Mutational analysis of a nanobody against an SRPBCC domain-containing protein

The target was an SRPBCC domain-containing protein from a Flavobacteriales bacterium.

Target sequence: MKTSSFKLQVTVHTTPQVIYDLLMDAKKHSALIGSKVKISQKVGGMFEVYDGYAHGVNLQLLPGQRIVQTWRANEAKWPKDHFSSIRFELQAIGKGRTRIVFHHKHVPADLVDNFKSGWREFYWEPLKAMFNT

Starting nanobody, numbered sequentially along the chain: QVQLQESGGGLVQAGGSLRLSCAASGTLINVHFMGWYRQAPGKEREFVAAINKLGYTLYADSVKGRFTISRDNAKNTVYLQMNSLKPEDTAVYYCAVVLRDAVTRRLYTYWGQGTQVTVSS

A model of the two together, with the target as the first chain:
Amino acid sequence: MKTSSFKLQVTVHTTPQVIYDLLMDAKKHSALIGSKVKISQKVGGMFEVYDGYAHGVNLQLLPGQRIVQTWRANEAKWPKDHFSSIRFELQAIGKGRTRIVFHHKHVPADLVDNFKSGWREFYWEPLKAMFNT
Amino acid sequence: QVQLQESGGGLVQAGGSLRLSCAASGTLINVHFMGWYRQAPGKEREFVAAINKLGYTLYADSVKGRFTISRDNAKNTVYLQMNSLKPEDTAVYYCAVVLRDAVTRRLYTYWGQGTQVTVSS
């Protein structure tokens, strides 16, 4: 099985804590992406996004700074028992703005372009539409 | 083409309430969210509240617990109930509608002309 990793970056005109809370709260996260989210706020707790299309477990939670999670999708090409990992790094860059450095590691290689597009469409575009007016 | 018309602004004393309305007309297909923004003199436009197509809401910390966003889908209208108003809430309030383009999948924002809210101390 071949995997690949990628990095995306976006600047959002709000604070790191607002973004952290948005990503870690089920209702706020659902408001952002337009689909139902279930998420525990504890390390070792589970999450599901897109009505169960993707799920994983919280590995590290540093409020306002970092979120690390296992992550897999219900795709036919996704290998049995394989989890990718995602990481959000939230960096304050002044004037109430945040740089998000996002890593998605160990993604099934055939799905990388699909997930790059998905993160842009469902996360970066809504974040920018909401805060980068 | 989407057109937005805000109403309900005005002058109110601190501690008072106002209800803003925004009527949306035109082609409203693939609405991602509708929301309210505000701009005080000399400041950048800032996010106030949003409501998405599923009814989930999001608020700026500065207004949480005092402001309530709601919508009437039959009238394509979004409301902002503003309670416990403070002088720092003084701003022009803008309605926004964000639509997802079916082909490009990009989001496009349409803005109203704004309504003035002034809170006296």

Every structure and outcome described here reflects a computer prediction of the interface, and none was measured in a laboratory.

The starting nanobody served as the first template, the best design so far, on which mutations were made and judged. A design with leucine in place of Phe33 in CDR1 and tryptophan in place of Ala50 in CDR2 ranked far lower. Phe33 had rested against target Ala129 and Met130, while Ala50 only grazed Met130, and the mutant could not be placed reliably on the target. Loss of the aromatic ring or crowding by tryptophan might have been responsible, but the two effects were not separated.

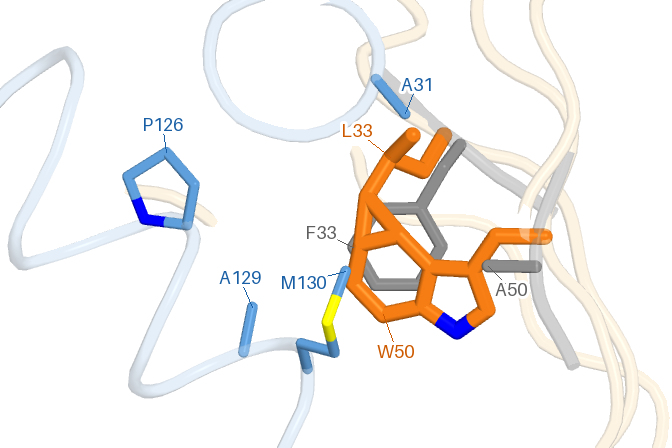
Leucine in place of Phe33 and tryptophan in place of Ala50, with old side chains in gray, new ones in orange and target residues, including Ala129 and Met130, in blue. Only one of the repeated predictions is pictured each time, with dashes for its possible hydrogen bonds; only those that persist from model to model count as bonds in the text.

With asparagine in place of Leu58 in CDR2 and lysine in place of Arg105 in CDR3, the next design scored below the template. Leu58 had lain against target Lys28 and Met130. Asparagine kept the Lys28 contact and hydrogen-bonded to its backbone, but lost Met130. Lys105 still touched target Glu121, without the salt bridge that arginine had made. Either loss could have accounted for the decline.

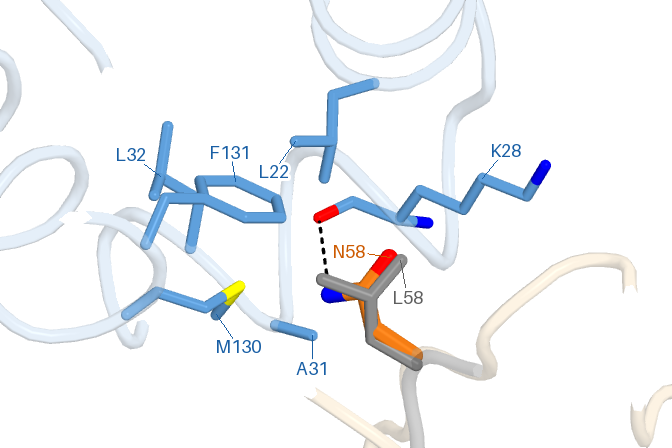
Asparagine in place of Leu58, with target Leu22, Lys28, Ala31 and Met130.

Lysine in place of Arg106 in CDR3 was predicted to impair binding. Both side chains were positively charged and made only marginal contact with target Glu125, so the contacts did not explain the difference.

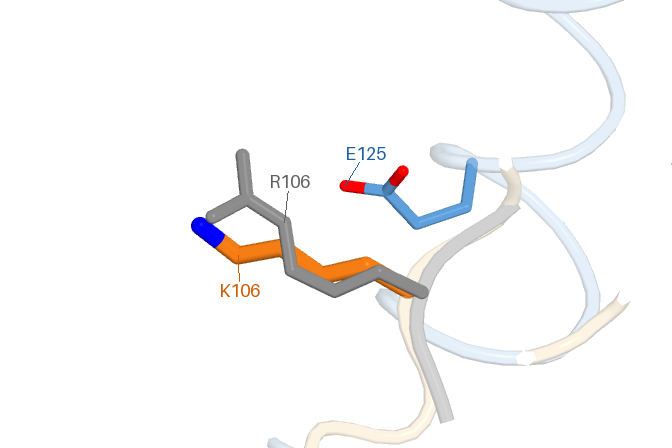
Lysine in place of Arg106, with target Glu125.

Asparagine in place of Met34 in CDR1 was predicted to be beneficial, and this design became the template. Neither residue made a persistent contact with the target. An indirect effect on neighboring nanobody residues His32 and Phe33, both at the interface, was conceivable, but the contacts offered no evidence for it.

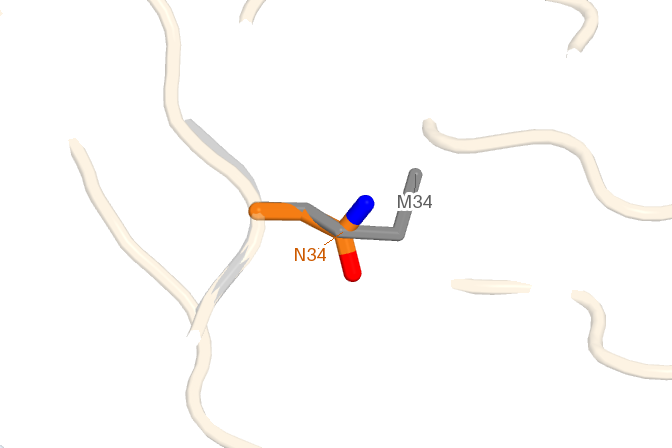
Asparagine in place of Met34, with no target residue near enough to be shown.

Phenylalanine in place of Ile29, also in CDR1, was predicted to be about neutral and was not retained. Neither hydrophobic side chain engaged the target consistently, which may be why the exchange mattered little.

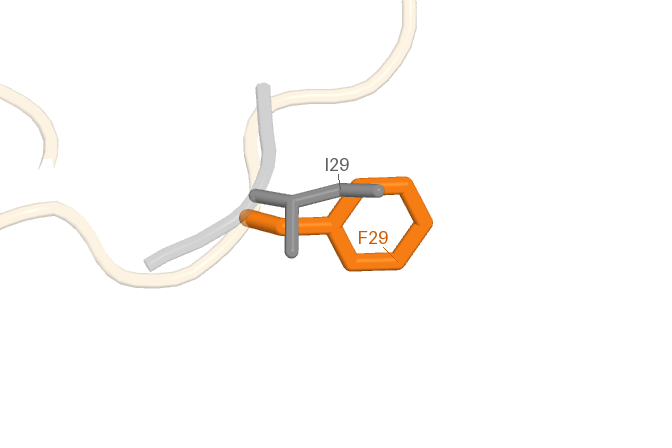
Phenylalanine in place of Ile29, with no target residue near enough to be shown.

A design combining phenylalanine in place of Ile29 with tyrosine in place of Phe33 scored far below the template. Phe33 had covered target Ala129 and Met130, whereas the mutant gave no dependable model of the complex. Since Phe29 alone had made little difference on the same template, tyrosine was the likely cause. Its added hydroxyl group may have been hard to accommodate against these nonpolar helix residues.

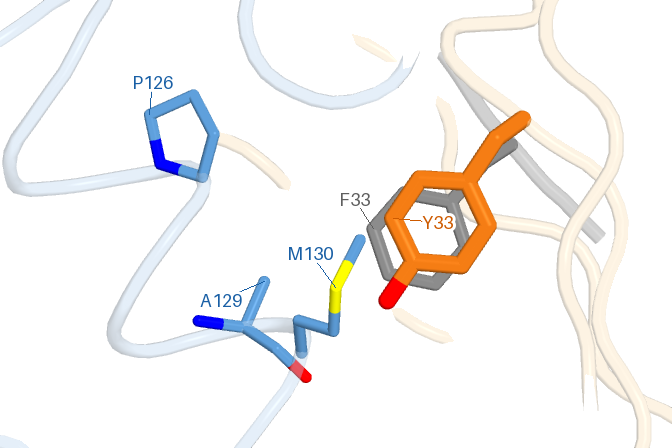
Tyrosine in place of Phe33, with target Pro126, Ala129 and Met130.

Lysine in place of Arg105, now tested alone, ranked far lower than the template. Once again, contact with target Glu121 survived but the salt bridge did not. Positive charge was apparently insufficient, perhaps because pairing with this carboxylate required the longer reach and broad guanidinium group of arginine. The mutation may also have contributed to the decline of the earlier Asn58 and Lys105 design, although that had a different template.

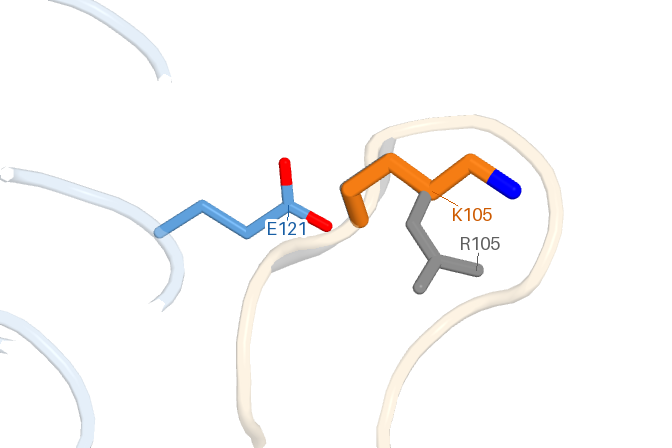
Lysine in place of Arg105, with target Glu121.

Tyrosine in place of Leu107 in CDR3 was predicted to be strongly deleterious. Like leucine, it lay against target Glu125 and Pro126, and it added a hydrogen bond to the backbone of Glu121. Elsewhere in the nanobody, however, His32 lost contact with target Pro126, Phe33 lost contact with target Ala129, and Tyr37 lost its hydrogen bond to the Ala129 backbone. The larger ring seemed to have gained its new bond by shifting other residues away from the helix.

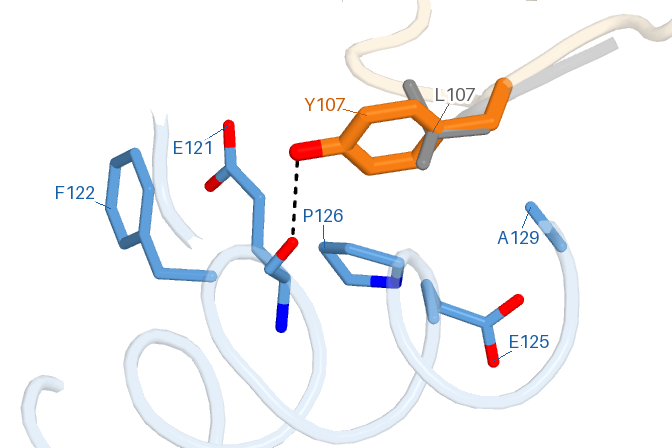
Tyrosine in place of Leu107, with target Glu121, Glu125, Pro126 and Ala129.

With isoleucine in place of Thr57 in CDR2, the nanobody scored above the template and replaced it, now carrying both Asn34 and Ile57. The mutation exchanged a polar, beta-branched side chain for a nonpolar one. Each only brushed target Ala31, leaving the gain unexplained by direct contact.

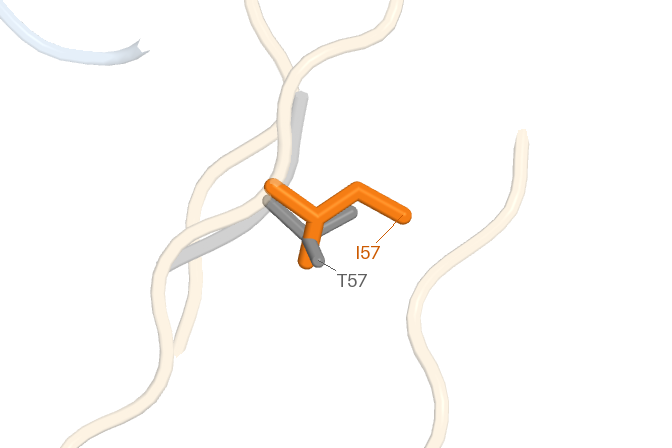
Isoleucine in place of Thr57, with no target residue near enough to be shown.

Isoleucine in place of Thr109 in CDR3 was predicted to impair binding severely. Threonine had lightly touched target Ala129, and isoleucine made similarly faint contact with Ala129 and Thr133. So small a change at the interface did not account for the result. The threonine hydroxyl may instead have helped to shape the loop.

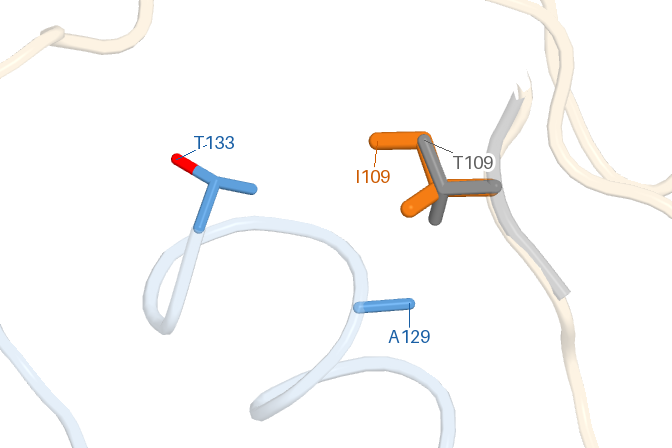
Isoleucine in place of Thr109, with target Ala129 and Thr133.

The design with aspartate in place of Asn52 in CDR2 ranked far lower than the template. Asn52 had hydrogen-bonded to the backbone of target Ser30 and Ala31 while resting against Ala31. With aspartate, the position of the nanobody became uncertain. The two side chains are alike in shape, but asparagine can donate hydrogen bonds to backbone carbonyl groups and a charged aspartate cannot, which suggested that a donor was needed here.

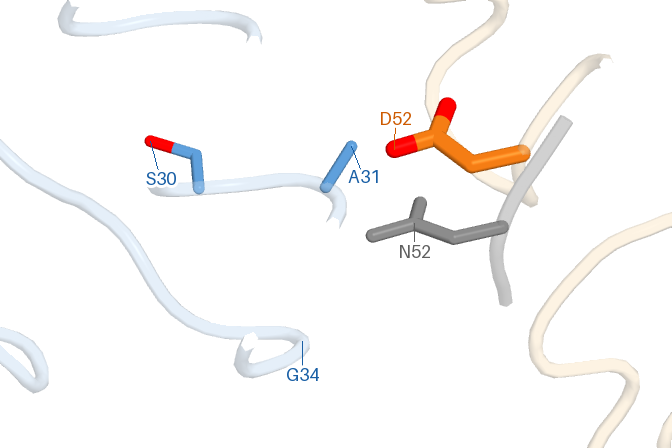
Aspartate in place of Asn52, with target Ser30, Ala31 and Gly34.

Phenylalanine in place of Leu107 scored far below the template. In this template, Leu107 fitted against target Glu125, Pro126 and Ala129, and its backbone hydrogen-bonded to Glu125. No reliable arrangement emerged for the mutant. Together with the tyrosine result, this suggested that the site had too little room for an aromatic ring, with or without a hydroxyl group.

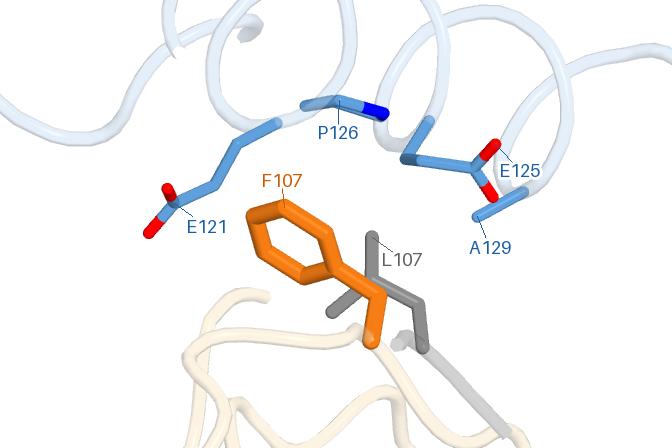
Phenylalanine in place of Leu107, with target Glu121, Glu125, Pro126 and Ala129.

Tyrosine in place of Ile57 in CDR2, together with histidine in place of Arg100 in CDR3, was predicted to improve binding. Both mutations joined Asn34 in the new template. Position 57 still only skimmed target Ala31. Arg100 had lain against target Glu121, forming a salt bridge and a hydrogen bond to its backbone, whereas His100 touched and hydrogen-bonded to Glu121 without a salt bridge. Nanobody Arg105 also gained contact with target Ser117, while nanobody Lys53 drew away from target Gly34. The compact histidine may have let Arg105 settle more closely on the helix, but neither mutation was tested alone, so the gain could be credited only to the pair.

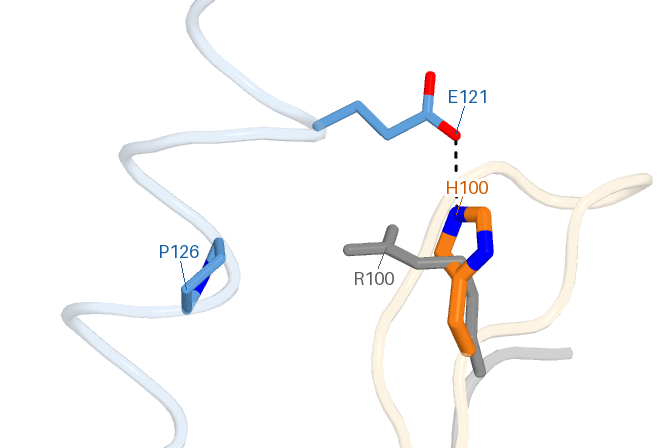
Histidine in place of Arg100, with target Glu121 and Pro126.

Leucine in place of Asn52 was predicted to be highly deleterious. Asparagine had maintained its hydrogen bonds to the backbone of target Ser30 and Ala31, and the mutant could not be positioned with any certainty. Leucine is similar in size but has no polar group, so the result supported the inference drawn from aspartate that this site needed a hydrogen-bond donor.

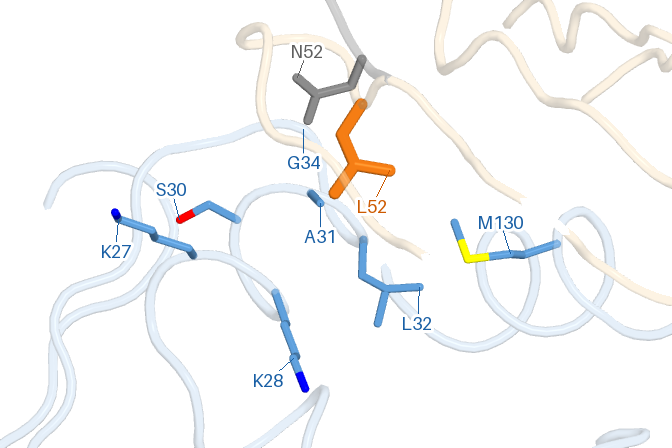
Leucine in place of Asn52, overlaid on the template's pose, with target Ser30, Ala31 and Gly34.

With phenylalanine in place of Leu54 in CDR2, the design ranked far lower. Leu54 had leaned on Ser35 in a target loop, and the mutant yielded no well-defined complex. Both side chains are hydrophobic, so the size or rigidity of the ring was a plausible cause.

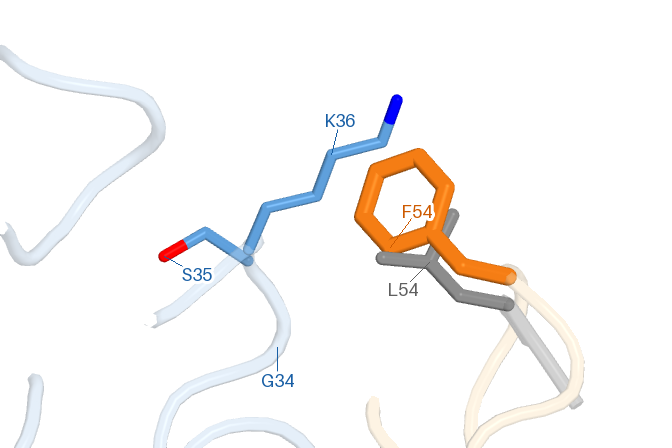
Phenylalanine in place of Leu54, with target Gly34, Ser35 and Lys36.

Isoleucine in place of both Leu58 in CDR2 and Leu107 in CDR3 gave a design that scored far below the template. Leu58 had nestled among target Leu22, Lys28, Ala31 and Met130. Leu107 had met target Glu125, Pro126 and Ala129, with a hydrogen bond from its own backbone to Glu125. The model of the mutant was too uncertain to assign new contacts. Isoleucine matches leucine in volume but branches closer to the backbone, which could have spoiled the fit at either site or both.

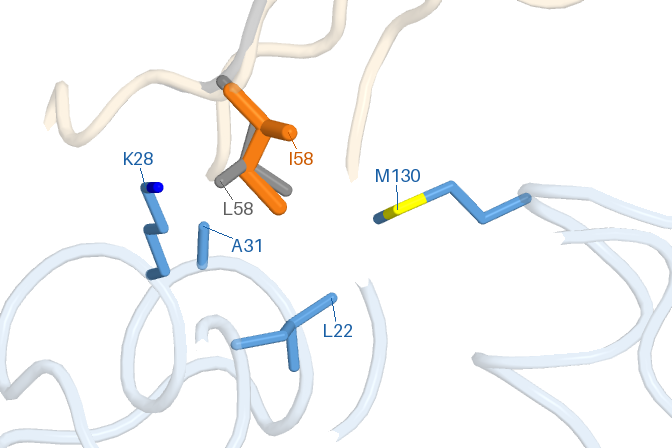
Isoleucine in place of Leu58, with target Leu22, Lys28, Ala31 and Met130.

Tyrosine in place of Lys53 in CDR2 was predicted to impair binding greatly. Lys53 had made only glancing contact with target Gly34, yet the mutant had no trustworthy placement on the target. That faint contact did not explain the loss, although a bulky ring might have crowded the target loop.

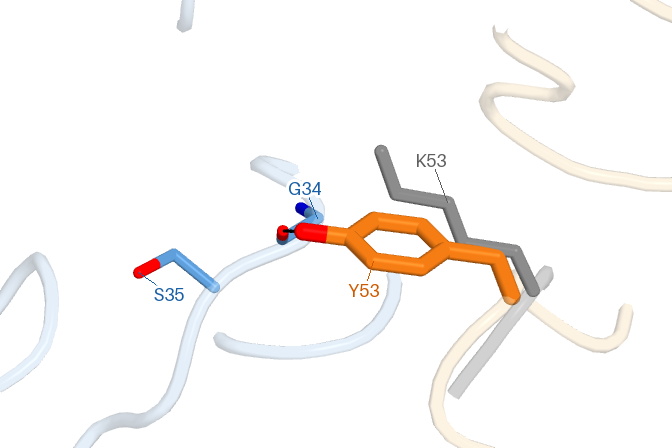
Tyrosine in place of Lys53, with target Gly34 and Ser35.

The best design overall carried asparagine in place of Met34, tyrosine in place of Thr57 and histidine in place of Arg100. It ranked far higher than the starting nanobody, and its interface was predicted with confidence.

Final sequence: QVQLQESGGGLVQAGGSLRLSCAASGTLINVHFNGWYRQAPGKEREFVAAINKLGYYLYADSVKGRFTISRDNAKNTVYLQMNSLKPEDTAVYYCAVVLHDAVTRRLYTYWGQGTQVTVSS

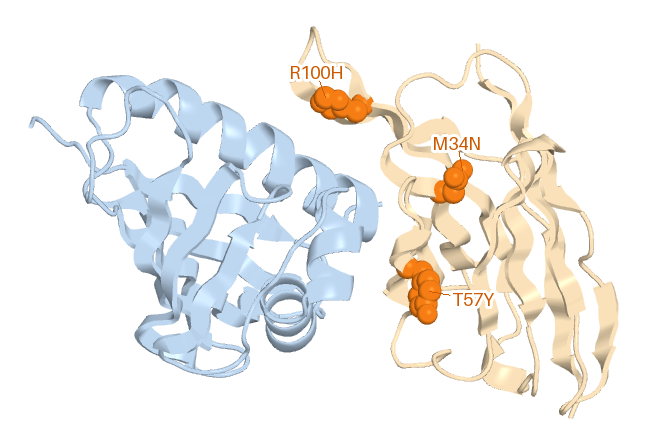
The whole final complex, with the target in pale blue, the nanobody in pale orange and the side chains that differ from the start as orange spheres.

Taken together, the predictions favored a binder with closely fitted nonpolar side chains over target Pro126, Ala129 and Met130. In the nanobody these included Phe33, Leu58 and Leu107, supported by His32 and by the untested framework residues Tyr37 and Phe47. Along target Ser30 to Ser35, they favored asparagine at nanobody position 52 for hydrogen bonds to the backbone, and leucine at 54. At target Glu121, they favored a salt bridge from arginine at nanobody position 105, while position 100 could do without one, at least as histidine paired with Tyr57. The gains from single mutations came at nanobody positions 34 and 57, which had little or no direct contact.

The predictions disfavored larger aromatic side chains at nanobody positions 53, 54 and 107, removal of the amide at 52, lysine at 105 or 106, isoleucine at 109 and, most likely, an added hydroxyl at 33. Even conservative mutations often ranked far lower, so the favored course was to preserve the shape and hydrogen bonding of the central contacts and to seek gains around them, without assuming that a position with little contact was free to change.